Changes to a minibinder against a Chloroflexota nucleotidyltransferase domain-containing protein

Target sequence: MRYHSRRQEAAMSEENLLPQLRKLRESLGRYPNVLAVFLFGSQVDGYATPQSDIDLAVLFERDPDLEEELALGAALCQILETERVDVVNLNRAHLLLRHRAICGRLLYERDAERVSDFIESTIRRYVDYAPDLAAYYRDYDRALEEAYGIRHDQGTGEDSVY

Starting binder: SYELKMLKYMVKFFIKLLDQLMREDPGVDPELMAYLMREIREIQGETEKALEMAKDPAGEAEAMEMMKELMGQIKELIKELQAEIERVEAQ

In silico complex, binder last:
């Protein structure tokens, strides 16, 4: 039975990334045009394989030209010690990709207020575009309240973040 | 080597961008896109030669010089592609 082998490969992939992600976070302060970096895709949703890319989504202070995007991507590959990196420019990404990225893991932020504004704007636009998804989130919040007594829209947590 | 990793990333980045532009932007010049695709594929092949050369410690310095030259060539192709994007956006 080979199920054991496949699970080991996935676990090794995630383990190998954690130290490099810490190094990445420590290095990003040298890039003033980078406002935020999100990890998303297979590395977050549990389907990563050894051949999977590290999907990074970058929010920039000002939209870079191609040379700046290339230079950042090359630097990220150097820091992560792999060329299996896919870098998405969030300033130019379509709404569905923006939403998928912010649902991932926030690795780095330079300006928490501006990053929070981007996240909120993306969610608001996505909810307006995808009513069925809005209904899902309302059902999820209701389930949390029923299970744990958490009042999601009572000014706890979310309001205090802003 | 991390230079090789950087070069492989740069090749992948360029091919992905060309493929996206050809599929999504009807205003790009198809002869230019075909030329740039041929150029980056040649660079990709030369990258493999540099990798082979670097396997021998005696060839490592020459391979490094070759990789730096190839990265420079990709940067020049990026400028050509950026200029084409700007031309199309001005229309």
């Amino acid at each position: 039975m080979r199920y054991h082998s496949r699970r080991q490969e996935a676990a090794m992939s995630e383990e190998n990334l954690l130290p490099q992600l810490r190094k990445l976070r420590e290095s990003l302060g040298r890039y003033p045009n980078v406002l935020a970096v999100f990890l998303f895709g297979s590395q977050v949703d549990g389907y990563a394989t050894p051949q999977s890319d590290i999907d990074l989504a970058v929010l920039f202070e000002r939209d870079p030209d191609l040379e700046e995007e290339l230079a950042l991507g090359a630097a990220l590959c150097q820091i992560l010690e792999t060329e299996r990196v896919d870098v998405v420019n969030l300033n130019r990404a379509h709404l569905l990709l923006r939403h998928r990225a912010i649902c991932g893991r926030l690795l780095y932020e330079r300006d928490a207020e501006r990053v929070s504004d981007f996240i909120e704007s993306t969610i608001r636009r996505y909810v307006d575009y995808a009513p069925d998804l809005a209904a899902y989130y309302r059902d999820y919040d209701r389930a949390l309240e029923e299970a744990y007594g958490i009042r999601h829209d009572q000014g706890t947590g979310e309001d205090s973040v802003y | 080597s991390y230079e090789l990793k950087m070069l492989k990333y740069m090749v992948k980045f360029f091919i992905k961008l060309l493929d996206q532009l050809m599929r999504e932007d009807p205003g790009v010049d198809p002869e230019l896109m075909a030329y740039l695709m041929r150029e980056i594929r040649e660079i990709q092949g030369e990258t493999e030669k540099a990798l082979e050369m670097a396997k021998d410690p005696a060839g490592e310095a020459e391979a490094m010089e070759m990789m730096k030259e190839l990265m420079g060539q990709i940067k020049e192709l990026i400028k050509e592609l950026q200029a084409e994007i700007e031309r199309v956006e001005a229309q």

All structures and effects on binding described here are computed predictions, not measurements.

1. Changing the binder by Y9T and K79Y is computed to be strongly unfavorable. Y9, in helix 1, lies across target L70, G73, A74, C77 and V87, whereas K79, in helix 3, only grazes target E67. The variant has no reliable pose. Threonine probably covers too little of the tyrosine's patch, though the two changes are not separated.

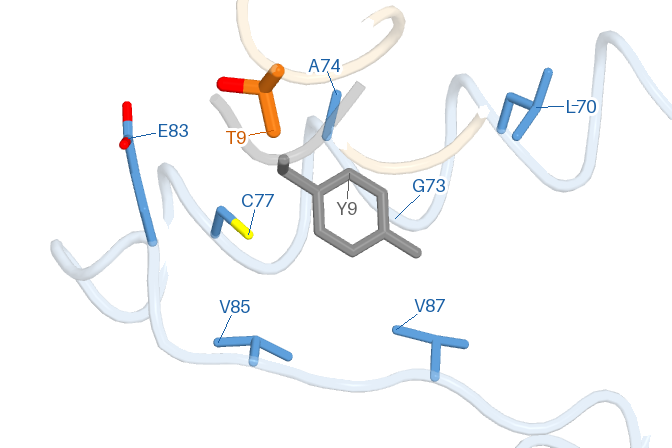
Y9T beside target L70, G73, A74, C77 and V87, with the old side chain gray, the new one orange and target residues blue. In every panel, a dashed line is a polar contact in that particular model; some don't hold up in repeat predictions, and the text doesn't count them.

2. With F13I alone, the design is expected to be a much weaker binder. F13, in helix 1, rests on target E69 and L70, and the variant cannot be placed with confidence. Isoleucine is also hydrophobic, so its shorter, β-branched shape may be the problem.

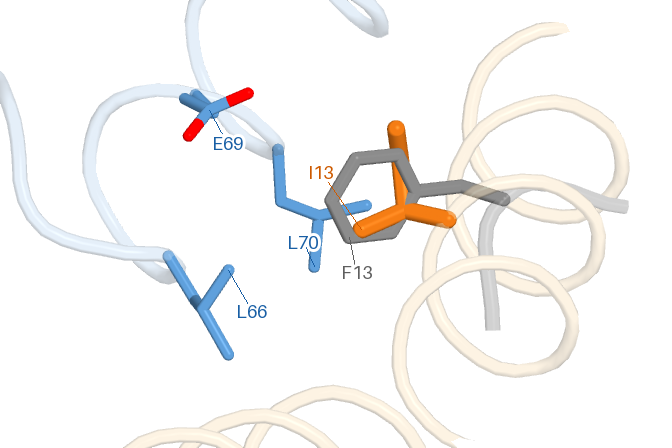
F13I near target L66, E69 and L70, with the variant overlaid on the earlier pose.

3. The predicted effect of K16R, G45A and I85M is large and positive. R16 keeps the lysine's salt bridge to target D86 and also packs against it, while binder K12 gains a salt bridge to the same aspartate. M85 retains contact with target L66 and reaches target R92. Position 45, in helix 2, has no lasting target contact, though alanine generally stabilizes helices better than glycine. Any of the three may contribute, and all carry forward as the running best.

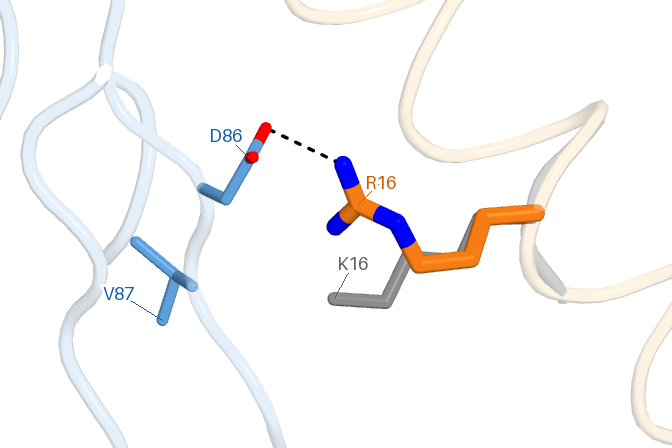
K16R near target D86 and V87, with the old binder overlaid on the new pose.

4. A variant with K5L, F13Y and E89N is far inferior by the score, and its pose is uncertain. Binder K5 donates a hydrogen bond to the backbone of target E81, and binder E89 forms a salt bridge with target R92, although it also sits near the like charge of target D63. The replacements can preserve neither bond, and tyrosine adds a hydroxyl to the ring lying on target E69 and L70. The blame cannot be divided.

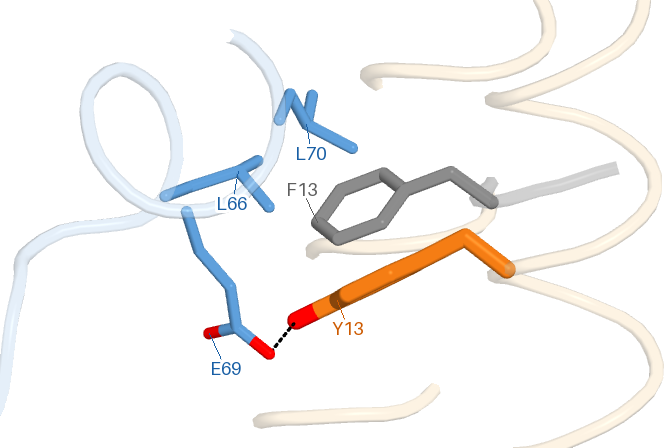
F13Y near target L66, E69 and L70.

5. E24F with Q82I is expected to hurt badly. Binder E24 touches target H94, and binder Q82 lies against target D65 and L66, hydrogen-bonding to the L66 backbone. No dependable pose emerges. Isoleucine's side chain cannot make that bond, which may account for part of the loss.

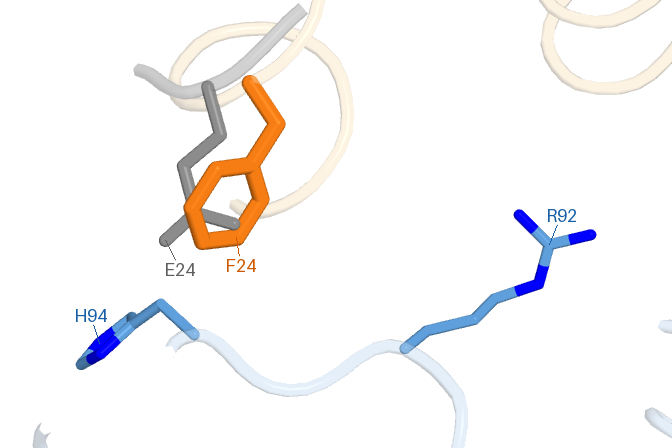
E24F near target R92 and H94, with the variant overlaid on the earlier pose.

6. Together, K5V, F13Y and R16K are computed to be very unfavorable. V5 trades the bond to target E81 for packing on target A74 and Q78. Y13 adds contact with target L66 and a hydrogen bond to target E69, while K16 still pairs with target D86 and bonds to the backbone of target V87. However, the pose shifts, and binder L17 and L81 leave target L66. The new bonds may not repay that lost packing.

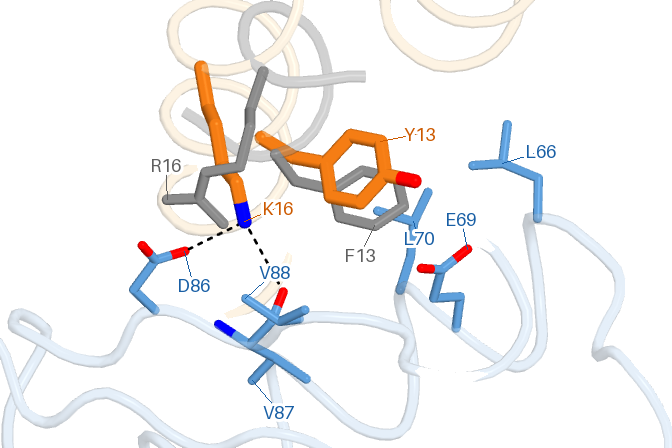
F13Y and R16K near target L66, E69, L70, D86 and V87.

7. K8R plus F13Q gives a design expected to bind more weakly. R8 keeps the salt bridge to target E83 but loses the packing there, and Q13 touches target L70 without reaching E69. Binder Y9 leaves target L70, and binder K5 and K12 lose bonds to the target backbone. New salt bridges, from binder R16 to target D53 and binder K75 to target E67, apparently fail to compensate.

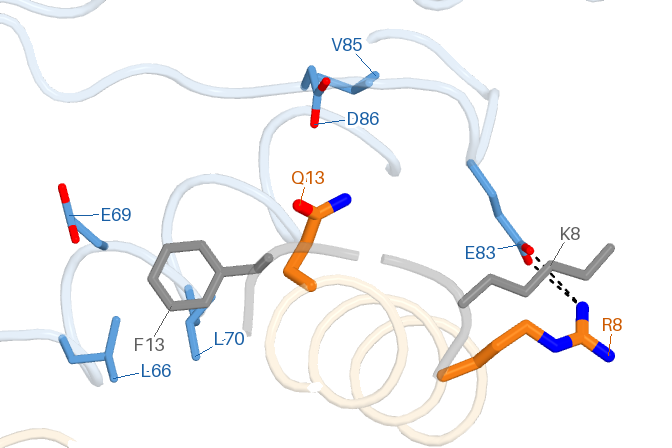
F13Q and K8R near target E69, L70 and E83.

8. For R16A, I78L and E89D, the predicted effect is negative. L78, in helix 3, adds target L70 to its contact with L66, but A16 and D89 hold no steady contact with the target. Losing their salt bridges to target D86 and R92 plausibly outweighs the extra packing.

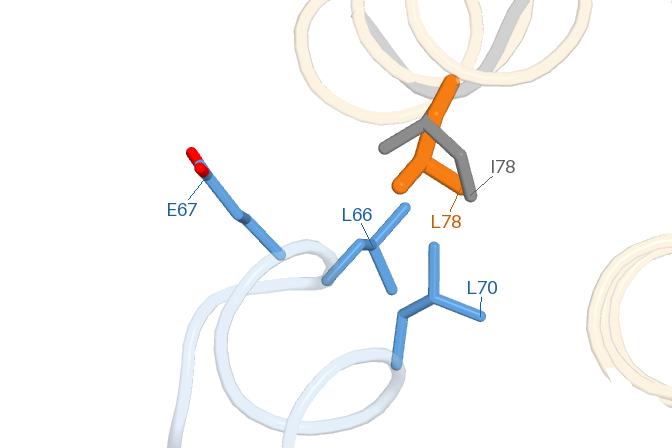
I78L near target L66, E67 and L70, with the old binder overlaid on the new pose.

9. The pair R16Q and E89A is inferior by the score. Q16 keeps a hydrogen bond to target D86 but has no charge, and A89 lets go of target R92. The same two salt bridges disappear as in variant 8, suggesting that at least one matters.

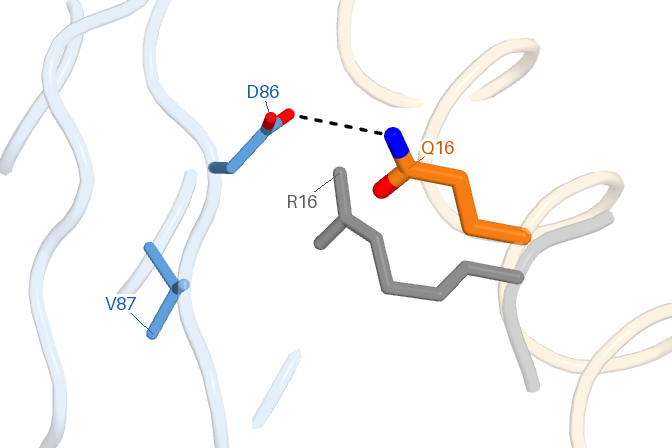
R16Q near target D86 and V87.

10. On its own, I78M is expected to hurt. Both side chains rest on target L66, so the contacts do not explain the difference.

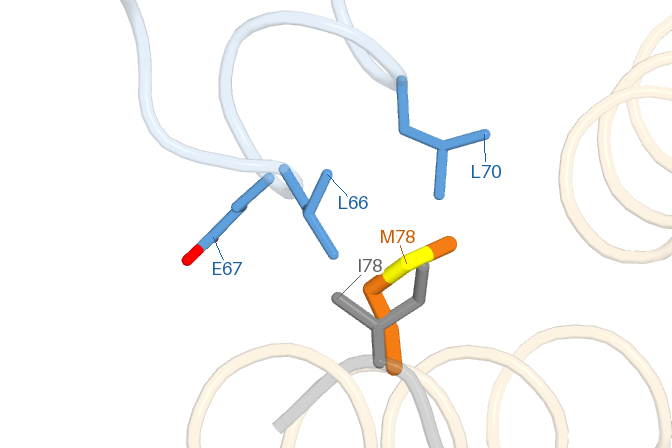
I78M near target L66, E67 and L70.

11. Combining K5G, R23V and Q82N is computed to be highly unfavorable and leaves the pose unresolved. Binder R23 only brushes target Y140, so the other changes are likelier causes. Glycine removes the side chain bonded to target E81 and can loosen helix 1, while asparagine may be too short to reach the backbone of target L66.

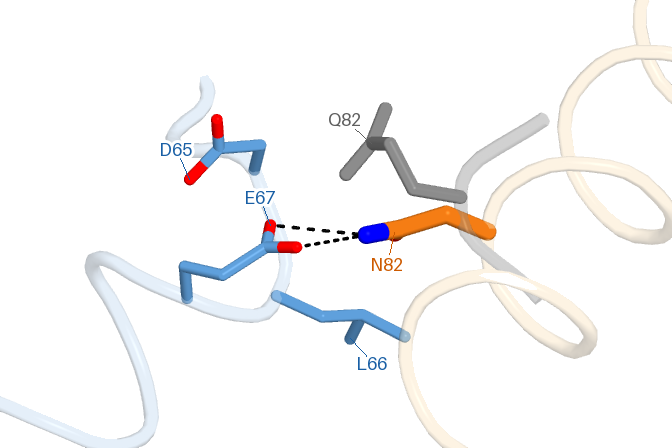
Q82N near target D65, L66 and E67.

12. With M10V, K12Y and E89Q, the design is expected to be a weaker binder. V10 scarcely reaches target L70, on which methionine packs. Y12 exchanges the lysine's bonds to target V85 and D86 for packing and a backbone hydrogen bond at target E83, and Q89 loses target R92. The pose shifts, bringing binder M6 and Y9 onto target Q78. Any of the lost contacts could contribute.

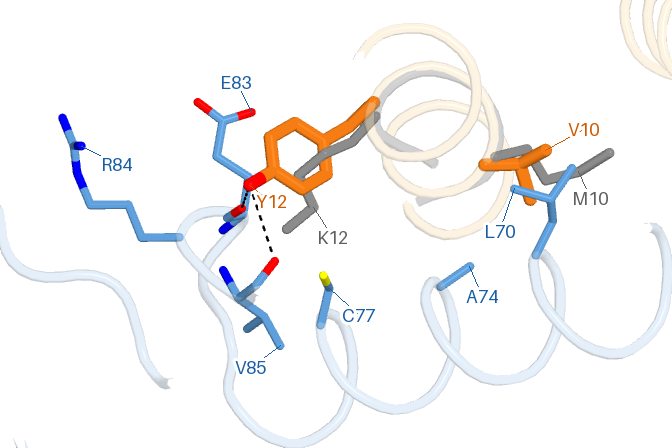
K12Y and M10V near target L70, A74, E83 and V85, with the old binder overlaid on the new pose.

13. F13Y and R16K, this time with K5 intact, have a large negative predicted effect. No trustworthy pose shows what replaces the contacts of F13 with target E69 and L70, or of R16 with target D86. All three variants containing Y13 fare much worse, which casts suspicion on the hydroxyl without isolating it.

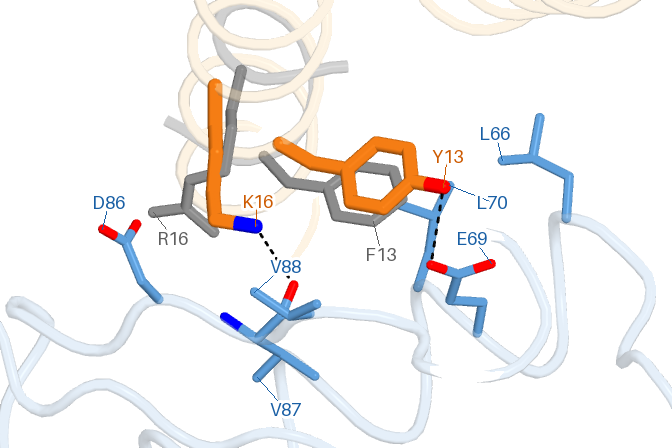
F13Y and R16K near target E69, L70, D86 and V87.

14. The single change K8E is expected to hurt severely. Binder K8 packs against target E83 and forms a salt bridge with it, and the variant has no credible pose. Reversing the charge probably turns attraction into repulsion beside this acidic loop residue.

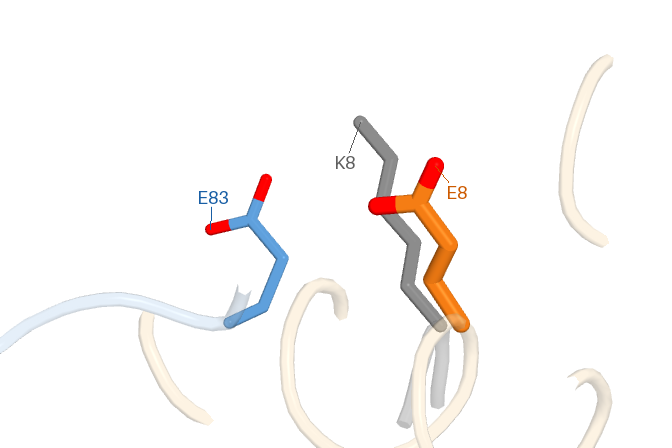
K8E near target E83, with the variant overlaid on the earlier pose.

15. K12I is computed to be favorable. The binder gives up a hydrogen bond to the backbone of target V85 and a salt bridge to target D86, and I12 packs on target E83 instead. The pose shifts: binder M6 gains target A75, Y9 leaves target L70 and gains Q78 and E83, and F13 now lies on target G73, A74, C77 and V87. This reseating of helix 1 may be worth more than the lost bonds, although a similar shift does not rescue variant 12. I12 joins the running best.

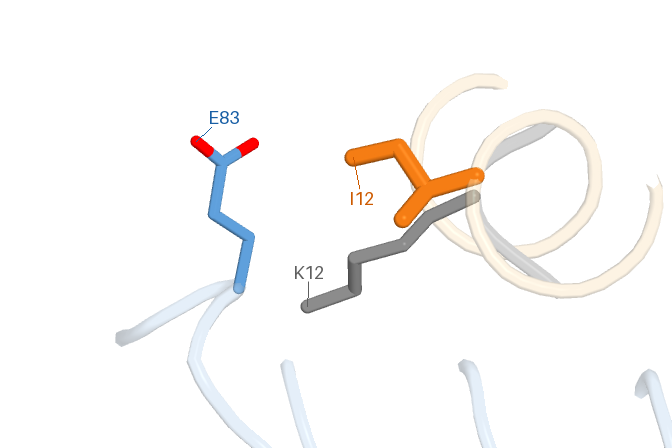
K12I near target E83, with the old binder overlaid on the new pose.

16. By the score, Y9N with I78M is far inferior. N9 keeps target A74 and C77 but loses Q78 and E83. M78 touches the same target residues as isoleucine, now L66, E67 and L70, while binder Q82 stops packing on L66. As in variant 1, shrinking Y9 is the likely cost.

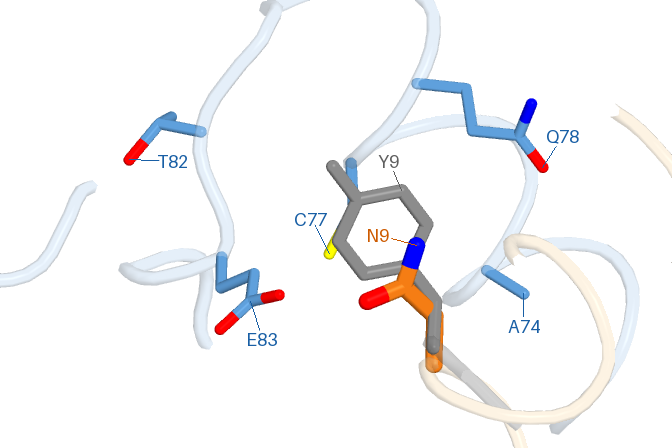
Y9N near target A74, C77, Q78 and E83.

17. F14H is expected to make a far weaker binder. In the running best, F14 in helix 1 rests on target L70, and the variant yields no convincing pose. A smaller, polar ring probably suits the leucine poorly and may also disturb the binder's own packing.

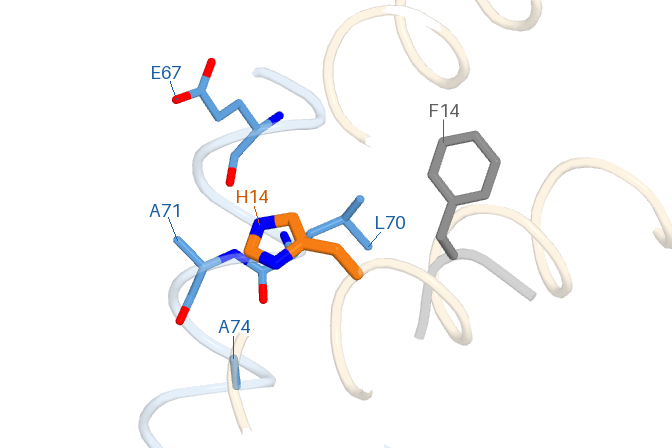
F14H near target E67, L70, A71 and A74, with the variant overlaid on the earlier pose.

18. F13Q with I78M is expected to help. Q13 stays on target G73 and C77 and adds a hydrogen bond to the backbone of target V85. Binder R16 loses its own bond to that backbone but gains packing on target V85 and D86 and a salt bridge to target D53. M78 keeps the same neighbors. Both changes appear in losing variants earlier, so context seems decisive: after K12I, position 13 faces a backbone partner for its amide. Neither change is isolated here, and both are kept.

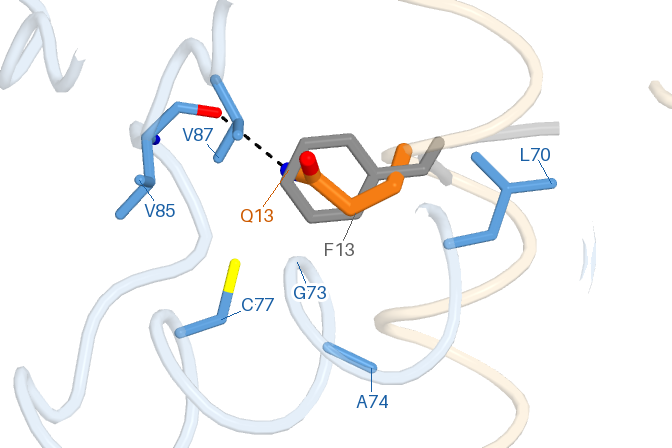
F13Q near target G73, C77, V85 and V87.

Variant 18 is the best overall, with a confidently modelled interface and much stronger predicted binding than the start. It carries K12I, F13Q, K16R, G45A, I78M and I85M.

Final binder: SYELKMLKYMVIQFIRLLDQLMREDPGVDPELMAYLMREIREIQAETEKALEMAKDPAGEAEAMEMMKELMGQIKELMKELQAEMERVEAQ

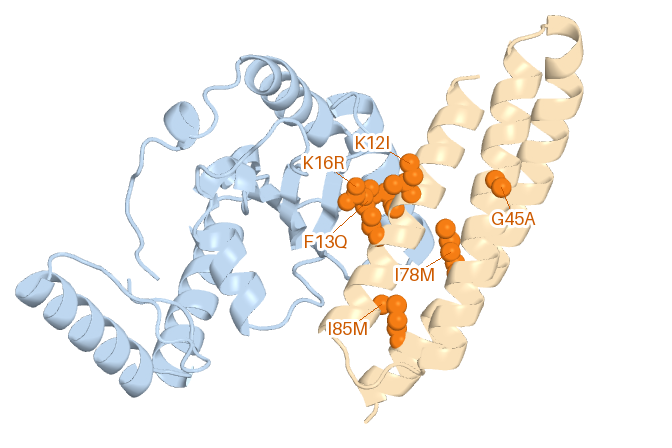
The final complex, with the target pale blue, the binder pale orange and side chains that differ from the start as orange spheres.

The predictions favor broad, largely nonpolar coverage of the target helix from L66 to Q78. Binder M6 and Y9 cover target A74 and Q78, M10 and F14 hold target L70, and M78, L81, Q82 and M85 gather around target L66. Position 9 appears to need a large side chain, and position 14 a nonpolar ring.

Along the neighboring target loop and strand, they favor isoleucine at binder position 12 against E83, arginine at 16 pairing with D53 and D86, and glutamines at 13 and 20 bonding to the backbone of V85 and V87. Q13 and M78 are supported only together and with I12; in the earlier pose, F13 and I78 fare better.

The predictions argue against an acid at binder position 8, histidine at 14 and, in the earlier pose, isoleucine at 13. Evidence from combined changes also discourages tyrosine at 13, small residues at 9, an uncharged residue at 16, and replacing K5, Q82 or E89.